# Tuning a nanobody against a fungal thiamine-binding domain protein

The target was a thiamine-binding protein domain-containing protein from the fungal family Kickxellaceae, and the sequence used may be just one domain of it.

Target sequence: MYVSGEIQIVPIGADVSFTRYIAKVKTILDASGLQHTMHDSGTNFQGDFALVTRVTEECMQSVMDNGAPRVLCYLKLGARTDKEYAKELPAAEKVKKYLDQQQQEQ

Starting nanobody (VHH): QVQLQESGGGLVQPGGSLRLSCAASGSISSDNWVGWYRQAPGKQREPVAISFRGGGISYAEPVKGRFTISRDNAQNKVYLQMNSLKPEDTAVYYCWLGNFRAGSSSWGQGTQVTVSS

The predicted pose of the binder on its target:
């Protein structure tokens, strides 16, 4: 099943160095080849359900292996059959592109 | 860093079969993820078939039931059996090895698969 959604990985009981854990998560997402976009509150993704769930497990395990005694994972999944998933720019970039075009037309 | 080399690509008719092979210069173990990705002209590289560490497999929806990934850890090889090939399967196919504990991955140079009459 092809899915889209958002994942947020939250280390609990770790050092104040939150950036270190997010960098490891980013490295795993990049290496997996999943289509993803990391943002301030999590990571949007698209891919096969089995790949998404195993990559999620790797991200959680990495956080714990690197010193967090506890990890919380918020995983939001959606699936649909009425449209294809687009391999497009993130919504914010599409809006910016639209606004830039309107400015140039003025 | 493990080196990967693909072979077995080529030109094939629609409905035909090919078997891709990937030779690794180092050890492949059950702790490694191995897989095949493909990139068609003008498109992003996408996962095709992935064998997870510890077992389990993911196939892209368009190839389910037609493609089979296998690995031979004793010979440090990964295979992709591609059956019932379609023109849409035309792409460069890349072998991939993932080691998430080491924070690394390795890519082969790619082998061209062309499905055309």
């Amino acid at each position: 099943m092809y899915v889209s959604g958002e994942i947020q990985i939250v280390p609990i009981g770790a050092d104040v160095s939150f950036t270190r854990y997010i960098a490891k998560v980013k490295t795993i997402l990049d290496a997996s080849g999943l289509q993803h976009t990391m943002h301030d509150s999590g990571t949007n993704f698209q891919g096969d359900f089995a790949l998404v769930t195993r990559v999620t497990e790797e991200c959680m395990q990495s956080v714990m292996d690197n010193g967090a005694p506890r990890v919380l994972c918020y995983l939001k999944l959606g699936a649909r059959t009425d449209k294809e998933y687009a391999k497009e720019l993130p919504a914010a970039e599409k809006v910016k592109k639209y606004l830039d075009q309107q400015q140039q037309e003025q | 860093q493990v080196q990967l080399q693909e072979s077995g690509g080529g030109l094939v008719q629609p409905g035909g079969s090919l078997r891709l092979s990937c030779a690794a210069s180092g050890s492949i173990s059950s702790d490694n993820w191995v897989g095949w990705y493909r990139q068609a002209p003008g498109k992003q590289r996408e996962p095709v078939a992935i064998s997870f560490r510890g077992g389990g497999i993911s196939y892209a929806e368009p190839v389910k039931g037609r493609f089979t990934i296998s690995r031979d850890n004793a010979q440090n090889k990964v295979y992709l059996q591609m059956n019932s090939l379609k023109p849409e399967d035309t792409a460069v196919y890349y072998c991939w090895l993932g080691n998430f504990r080491a924070g690394s991955s390795s890519w082969g140079q790619g082998t061209q698969v062309t499905v055309s009459s």

The site was a mostly helical face. One stretch of the target supplied Ile28, Ala31, Ser32 and the loop residue Gly33, while another supplied Leu51, Arg54 and Glu58, with Asp48 on a nearby strand. Residues are numbered sequentially along each chain, without an antibody numbering scheme, and every swap was made in the nanobody.

All structures and outcomes here were computed, and none has been tested at the bench.

## Round 1: Trp33Tyr and Ser58Val

Trp33, in CDR1, lay against the target's Leu51, Arg54, Val55 and Glu58 and hydrogen-bonded to that glutamate. Ser58, in CDR2, hydrogen-bonded to the target's Asp48. Swapping them for tyrosine and valine was computed to be strongly unfavorable.

No reliable binding arrangement emerged. Tyrosine offers less surface than tryptophan and valine has no hydroxyl, so either could have been responsible.

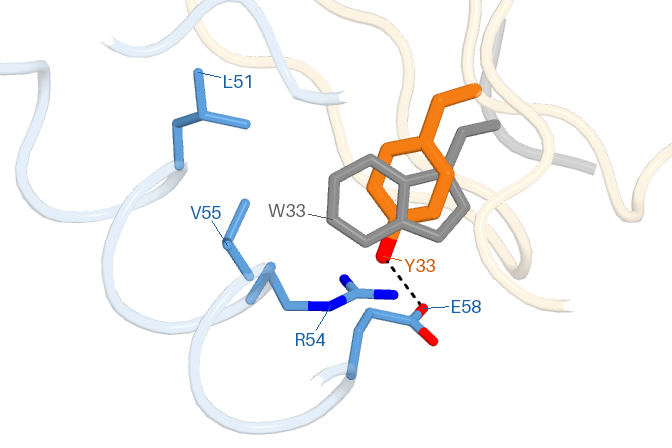
Trp33Tyr by the target's Leu51, Arg54, Val55 and Glu58, with the old side chain gray, the new one orange and target residues blue. Dashes in these pictures mark polar contacts in a single prediction; the discussion ignores those that don't recur across predictions.

## Round 2: Phe100Tyr

This swap added a hydroxyl to CDR3's Phe100, which touched the target's Ile28, Ala31, Ser32 and Glu58. The variant came out behind the starting design in the prediction.

The nanobody shifted, and Tyr100 kept only Ile28. The polar tip may have been hard to accommodate where the plain ring had fitted.

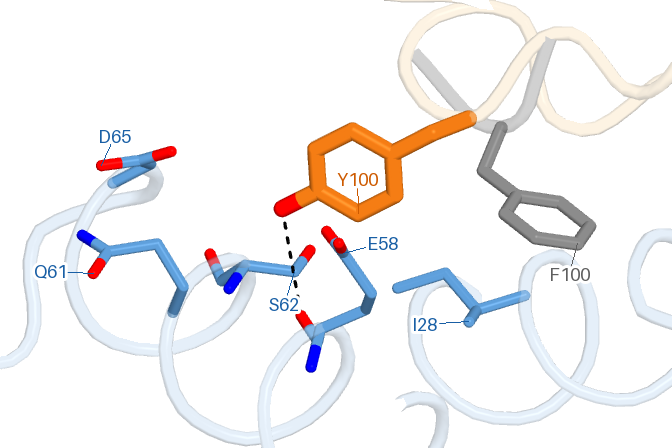
Phe100Tyr near the target's Ile28, Glu58 and Ser62, with the old binder laid onto the new pose.

## Round 3: Trp33Tyr and Ser58Asp

Trp33, spanning the target's Leu51, Arg54, Val55 and Glu58, again became tyrosine. Ser58, partner of the target's Asp48, became aspartate. The result was a poorer predicted binder.

In a shifted pose, Tyr33 held only the target's Glu58. Asp58 touched the target's Ala50 but sat close to Asp48, which lost its salt bridge with the nanobody's Lys64. Charge repulsion and the smaller ring were both plausible costs.

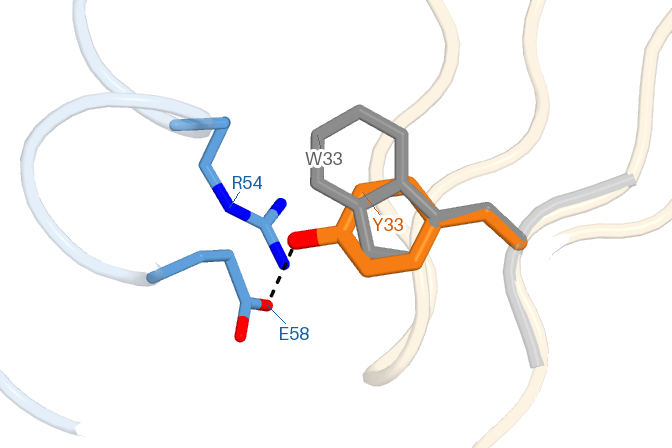
Trp33Tyr beside the target's Arg54 and Glu58, with the old binder laid onto the new pose.

## Round 4: Gly98Leu and Ser104Arg

Neither of these CDR3 residues had a lasting contact with the target. Enlarging both was computed to be unfavorable.

Leu98 reached the target's Ala31, but Arg104 found no steady partner. The nanobody's Phe100 lost Ala31 and Ser32, and its Pro47 lost the target's Leu51, perhaps outweighing the gain.

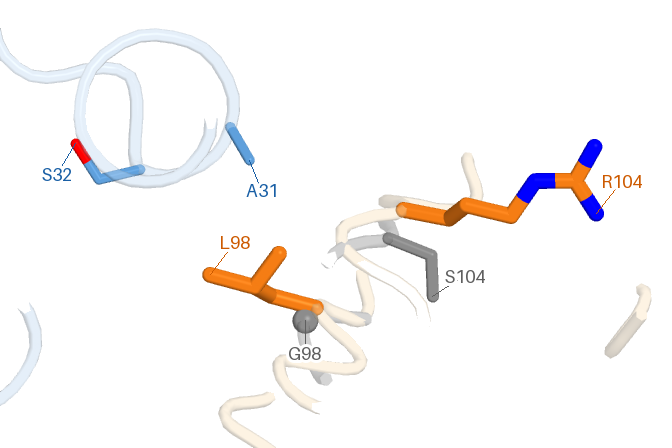
Gly98Leu and Ser104Arg near the target's Ala31 and Ser32.

## Round 5: Gly103Tyr

Gly103, in CDR3, only grazed the target's Thr27. With tyrosine there, the design came out ahead in the prediction and became the current lead.

The ring settled against the target's Lys24, Thr27, Ile28 and Ser62, with hydrogen bonds to Ser62 and Asn66. Tyrosine probably suited this patch because it could both cover nonpolar surface and reach polar partners.

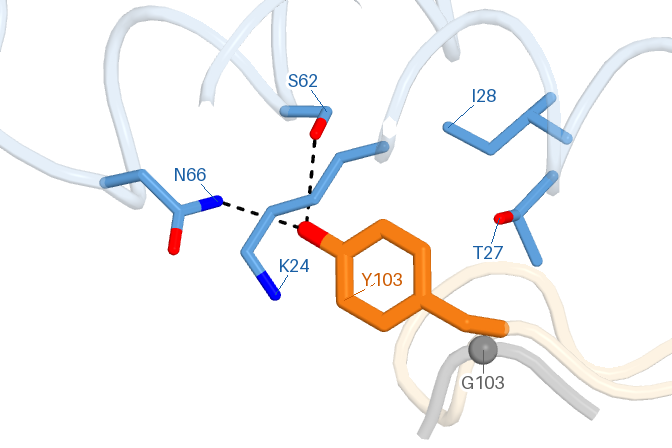
Gly103Tyr among the target's Lys24, Thr27, Ile28, Ser62 and Asn66.

## Round 6: Ser58His and Gly98Leu

Ser58 hydrogen-bonded to the target's Asp48 and touched Leu51, while Gly98 had no regular partner. Histidine and leucine together gave a better predicted binder, and both were carried forward.

His58 rested on Leu51 without the hydrogen bond, and Leu98 brushed the target's Thr27 and Ala31. The nanobody moved, taking its Trp33 off the target's Arg54 and Val55 and onto Ile28, Ala31 and Ser32. This reseating may explain the gain, which could not be assigned to either swap alone.

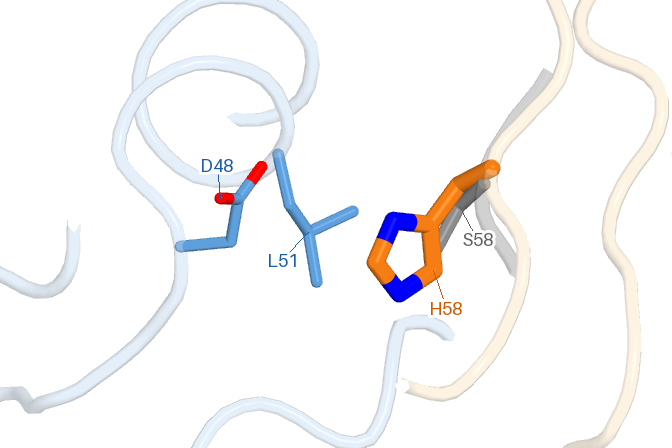
Ser58His by the target's Asp48 and Leu51, with the old binder laid onto the new pose.

## Round 7: His58Asn and Ala102Gly

His58 leaned on the target's Leu51, and CDR3's Ala102 made no steady contact. Changing them to asparagine and glycine put the design far behind the current lead in the prediction.

Asn58 still touched Leu51, but the nanobody's Trp33 lost its hydrogen bond to the target's Glu58, and its Arg53 lost links to Arg54 and Asp65. A smaller side chain or a more flexible loop might have unsettled that network.

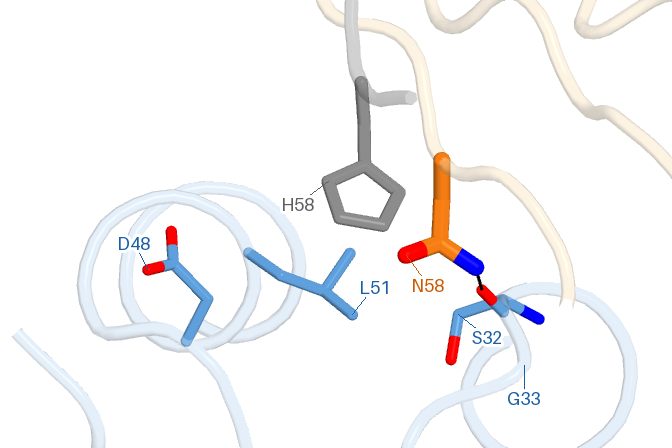
His58Asn near the target's Ser32, Gly33, Asp48 and Leu51.

## Round 8: His58Ser and Tyr103Gly

These swaps restored two original residues. His58 had touched the target's Leu51, while Tyr103 had covered Lys24, Ile28 and Ser62 and hydrogen-bonded to Ser62 and Asn66. The reversal was computed to be highly unfavorable.

The complex could not be modelled with confidence. Only Leu98 now differed from the start, so it apparently could not support the interface alone.

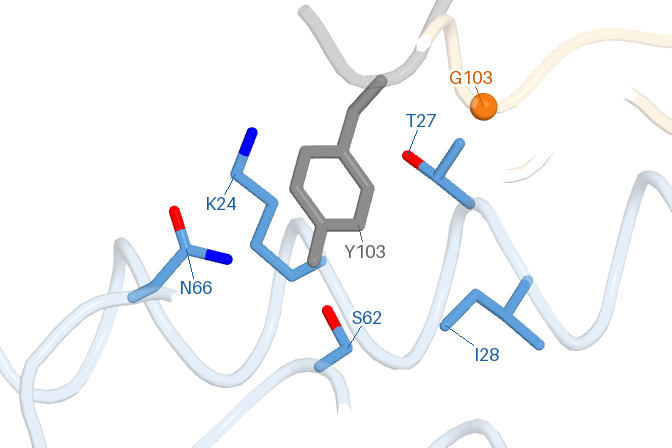
Tyr103Gly by the target's Lys24, Ile28, Ser62 and Asn66.

## Round 9: Gly55Leu and Tyr103Asn

CDR2's Gly55, lightly touching the target's Arg54, became leucine. Tyr103, reaching from the target's Lys24 to Asn66, became asparagine. This made a much poorer predicted binder.

No dependable pose was found. Asparagine lacks tyrosine's reach and flat surface, and leucine may have strained a backbone shape that glycine allowed.

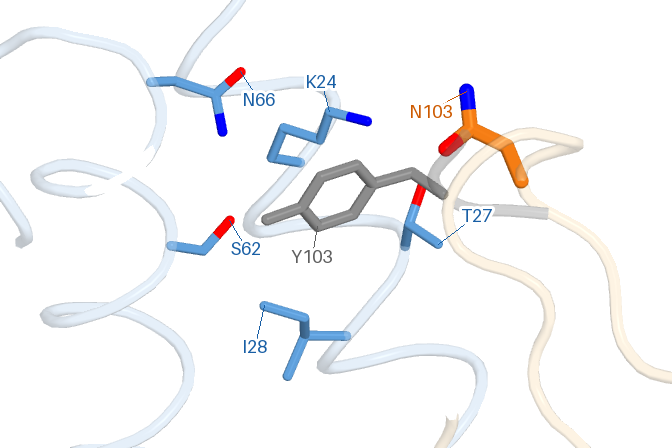
Tyr103Asn near the target's Lys24, Thr27, Ser62 and Asn66.

## Round 10: Trp33Phe and Tyr103Leu

Trp33 now touched the target's Ile28, Ala31, Ser32 and Glu58, hydrogen-bonding to the last, while Tyr103 bonded to Ser62 and Asn66. With phenylalanine and leucine, the design fell well behind in the prediction.

Its placement on the target was uncertain. Neither new side chain can hydrogen-bond, suggesting that hydrophobic bulk was not enough at one or both positions.

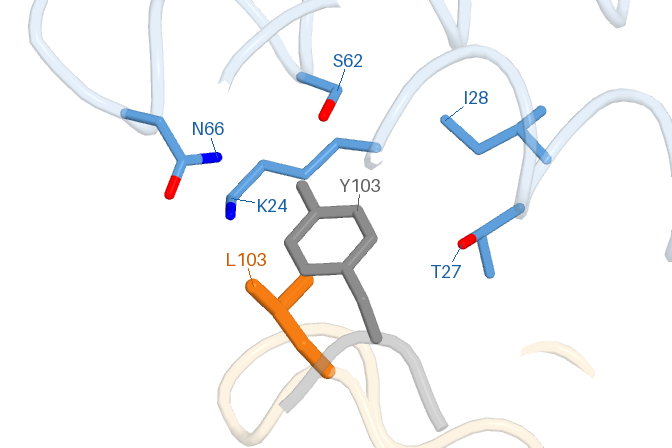
Tyr103Leu by the target's Lys24, Ser62 and Asn66, with the variant laid onto the earlier design's pose.

## Round 11: Trp96Val and Tyr103Ser

Trp96, at the base of CDR3, rested on the target's Ala31, and Tyr103 covered Lys24, Ile28 and Ser62. Shrinking both was computed to be very unfavorable.

Val96 had no stable contact, and Ser103 made only a hydrogen bond to the target's Lys24. The loss of aromatic surface was the likely cost.

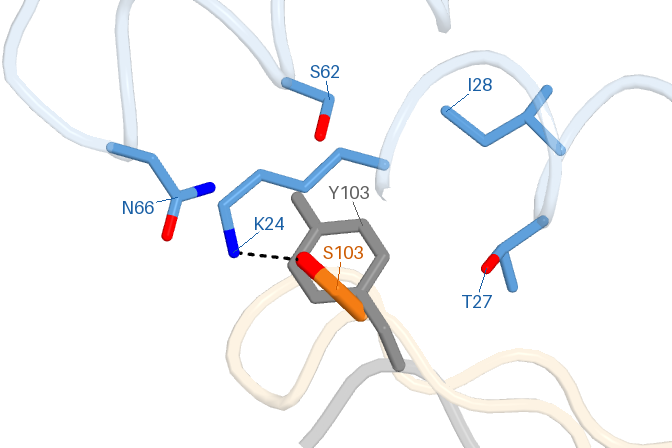
Tyr103Ser beside the target's Lys24, Ile28, Ser62 and Asn66.

## Round 12: Ile50Val

CDR2's Ile50 sat against the target's Ser32, and valine shortened it by a single carbon. The variant was a far poorer predicted binder.

Val50 no longer held that contact, although others appeared elsewhere. Isoleucine's reach probably mattered, but the contacts did not fully explain so large a drop.

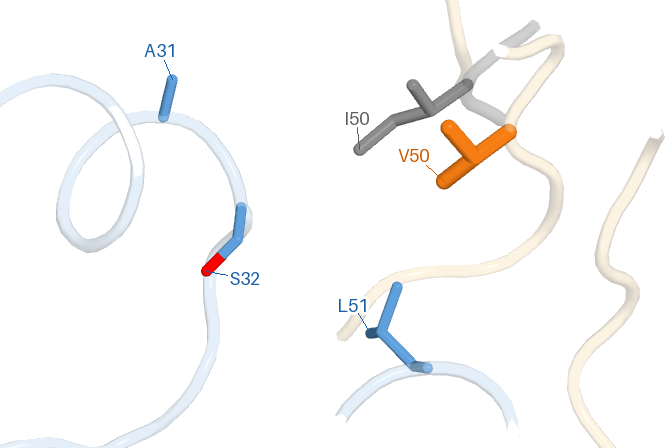
Ile50Val near the target's Ala31, Ser32 and Leu51.

## Round 13: Trp33Phe and Tyr103Gln

Trp33, hydrogen-bonded to the target's Glu58, became phenylalanine, and Tyr103, bonded to Ser62 and Asn66, became glutamine. In the prediction, the pair came out far behind.

There was no trustworthy pose to inspect. Glutamine offered hydrogen bonding without a ring, but its effect could not be separated from the loss of tryptophan.

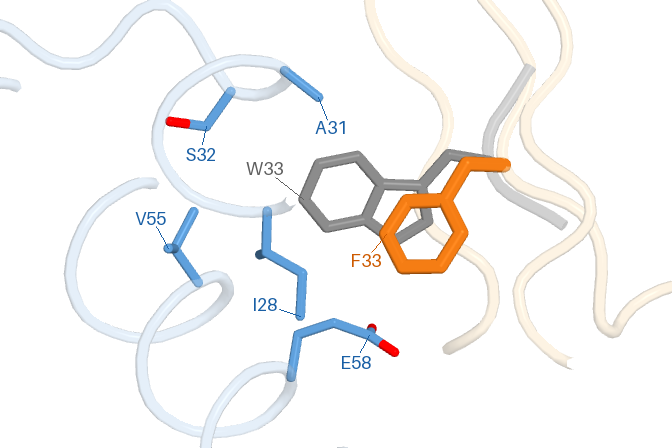
Trp33Phe by the target's Ile28, Ala31, Ser32 and Glu58, with the variant laid onto the earlier design's pose.

## Round 14: Ile50Val and Tyr103Trp

Ile50, on the target's Ser32, became valine, while tryptophan replaced Tyr103 against Lys24, Ile28 and Ser62. The combination was computed to be strongly unfavorable.

Trp103 covered those residues and Thr27 but made neither of tyrosine's hydrogen bonds, and Val50 again lost Ser32. Since Ile50Val alone had caused a large drop, this said little about tryptophan.

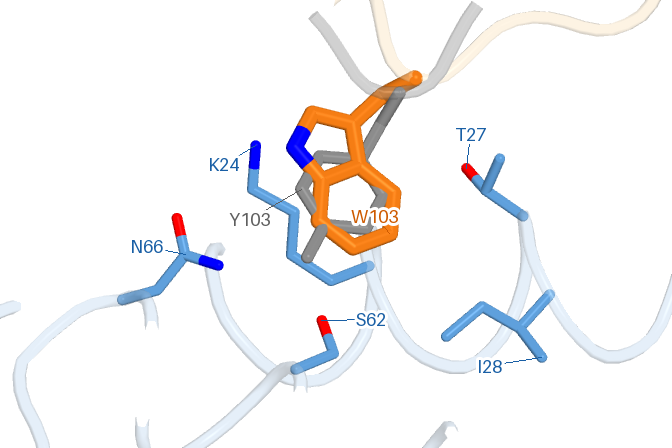
Tyr103Trp among the target's Lys24, Thr27, Ile28, Ser62 and Asn66.

## Round 15: Trp96Ile

Trp96, touching the target's Ala31, became isoleucine. That gave a poorer predicted binder.

Ile96 kept the contact, and the nanobody's Tyr37 gained others at the target's Ser32 and Gly33, so the contacts did not explain the loss. The large ring may have helped support CDR3.

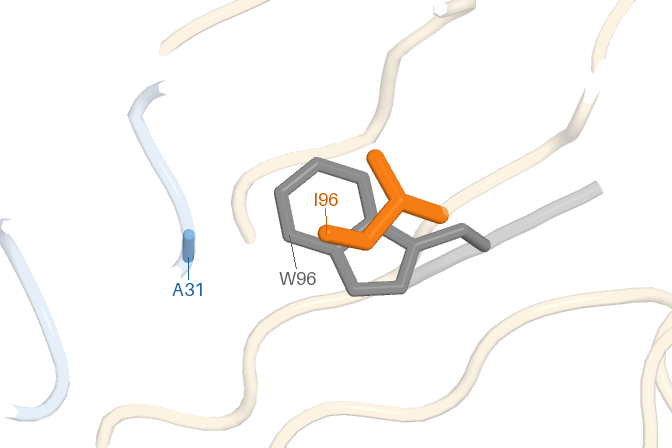
Trp96Ile next to the target's Ala31.

## Round 16: Ile57Thr and Ser105Leu

Neither CDR2's Ile57 nor CDR3's Ser105 consistently touched the target in the current lead. Threonine and leucine were computed to be favorable, and both were kept.

Thr57 stayed off the interface, while Leu105 met the target's Ala31. The nanobody's Tyr37 traded a hydrogen bond to Ala31's backbone for bonds to the backbone of Asp30 and Gly33. Extra nonpolar cover on the alanine plausibly helped, though neither swap was tried alone.

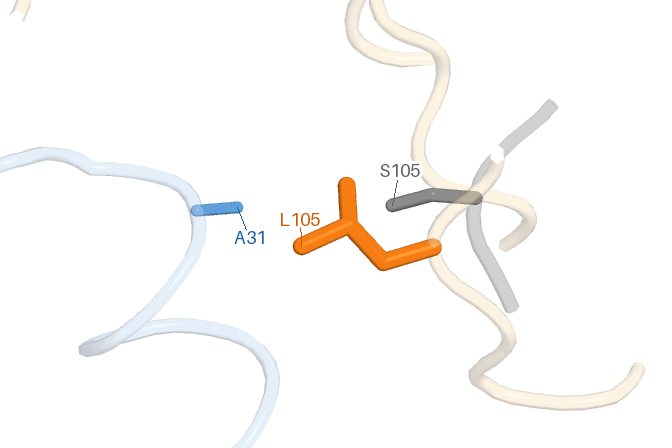
Ser105Leu next to the target's Ala31.

## Round 17: Phe52Thr and Leu98Val

CDR2's Phe52 lay on the target's Leu51 and Arg54, and Leu98 by now touched Ile28 and Ala31. With threonine and valine, the design came out far behind in the prediction.

No convincing complex formed. Both replacements were shorter and may have left gaps against the helices.

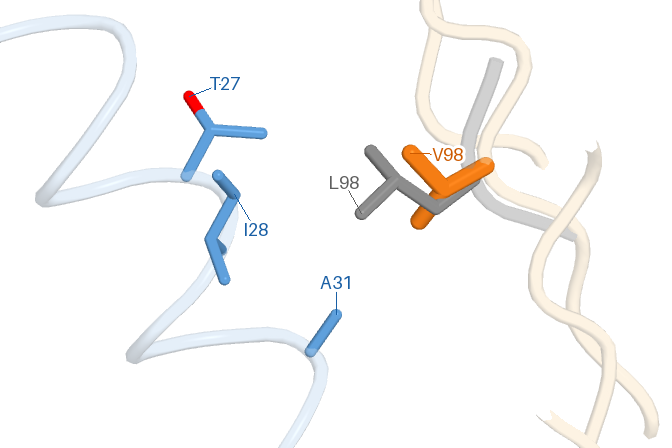
Leu98Val near the target's Thr27, Ile28 and Ala31, with the variant laid onto the earlier design's pose.

## Round 18: Ile50Met and Tyr103Trp

Ile50 touched the target's Ser32, while Tyr103 met Lys24 and Ser62 and hydrogen-bonded to Ser62 and Asn66. Methionine and tryptophan made a much poorer predicted binder.

Met50 retained Ser32, and Trp103 spread across the target's Lys24, Thr27, Ile28 and Ser62 without hydrogen bonds. The nanobody's His58 also lost contact with the target's Asp48. The missing bonds or methionine's different shape could have been the cause.

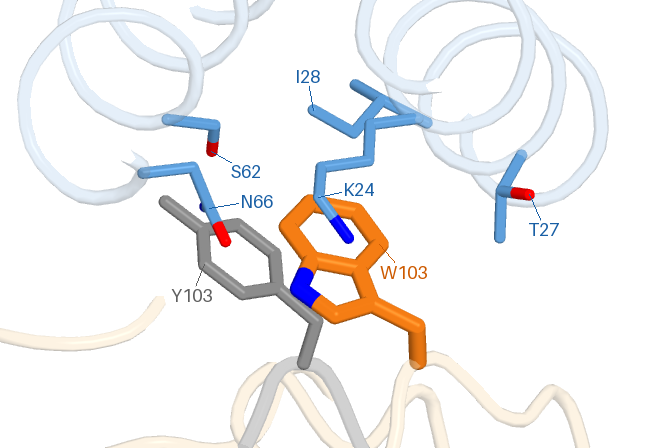
Tyr103Trp against the target's Lys24, Thr27, Ile28, Ser62 and Asn66.

## Round 19: Tyr103Val

Tyr103, with its links to the target's Lys24, Ser62 and Asn66, became valine. This swap was computed to be unfavorable.

Val103 touched the target's Lys24 and Thr27 but not Ser62 or Asn66, supporting the idea that tyrosine's length and hydroxyl mattered. The drop was milder than in the paired swaps at this position, whose other changes may have added to the damage.

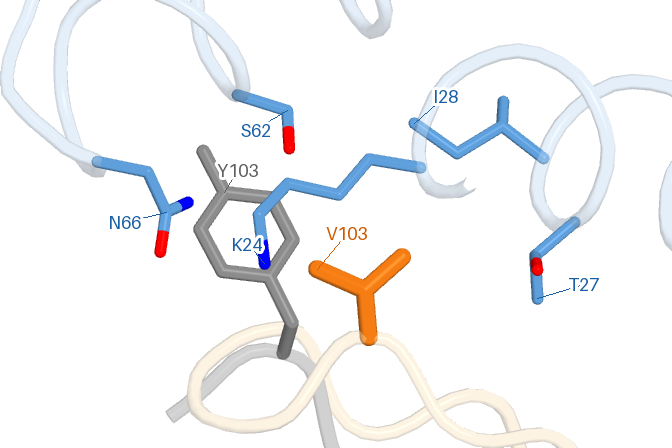
Tyr103Val near the target's Lys24, Thr27, Ser62 and Asn66.

## What this target wants

The best design came from round 16 and carried Ile57Thr, Ser58His, Gly98Leu, Gly103Tyr and Ser105Leu. It was a far better predicted binder than the start, with a confidently modelled interface.

Final sequence: QVQLQESGGGLVQPGGSLRLSCAASGSISSDNWVGWYRQAPGKQREPVAISFRGGGTHYAEPVKGRFTISRDNAQNKVYLQMNSLKPEDTAVYYCWLLNFRAYSLSWGQGTQVTVSS

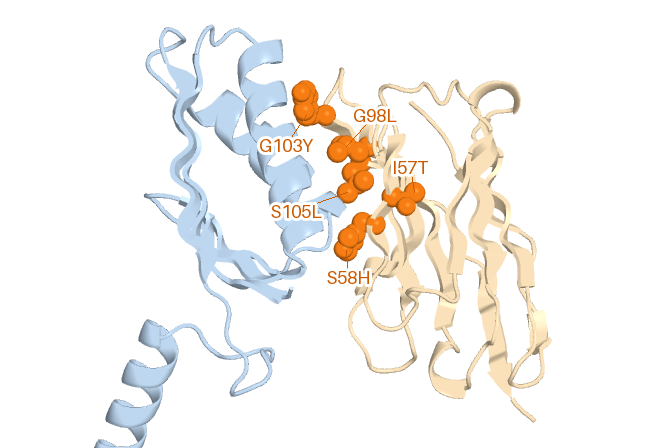
The final complex, with the target pale blue, the binder pale orange and side chains that differ from the start as orange spheres.

The predictions favor broad nonpolar cover over the target's Ile28, Ala31 and Ser32, shared among the nanobody's Trp33, Ile50, Trp96, Leu98, Phe100 and Leu105. Single swaps supported keeping isoleucine at 50, tryptophan at 96 and phenylalanine at 100. Around the target's Leu51, the preferred design placed the rings of Phe52 and His58, though these were only tested in paired swaps.

They also favor well-placed polar groups. The clearest case was the nanobody's Tyr103, whose ring met the target's Lys24 while its hydroxyl could reach Ser62 and Asn66. The nanobody's Trp33 hydrogen-bonded to the target's Glu58, its Arg53 formed salt bridges with Glu58 and Asp65, and its framework Tyr37 held the target's backbone.

On this computed evidence, a designer would avoid trimming the large contact residues, adding a hydroxyl at position 100, giving up tyrosine at 103 or, more tentatively, placing a negative charge beside the target's Asp48.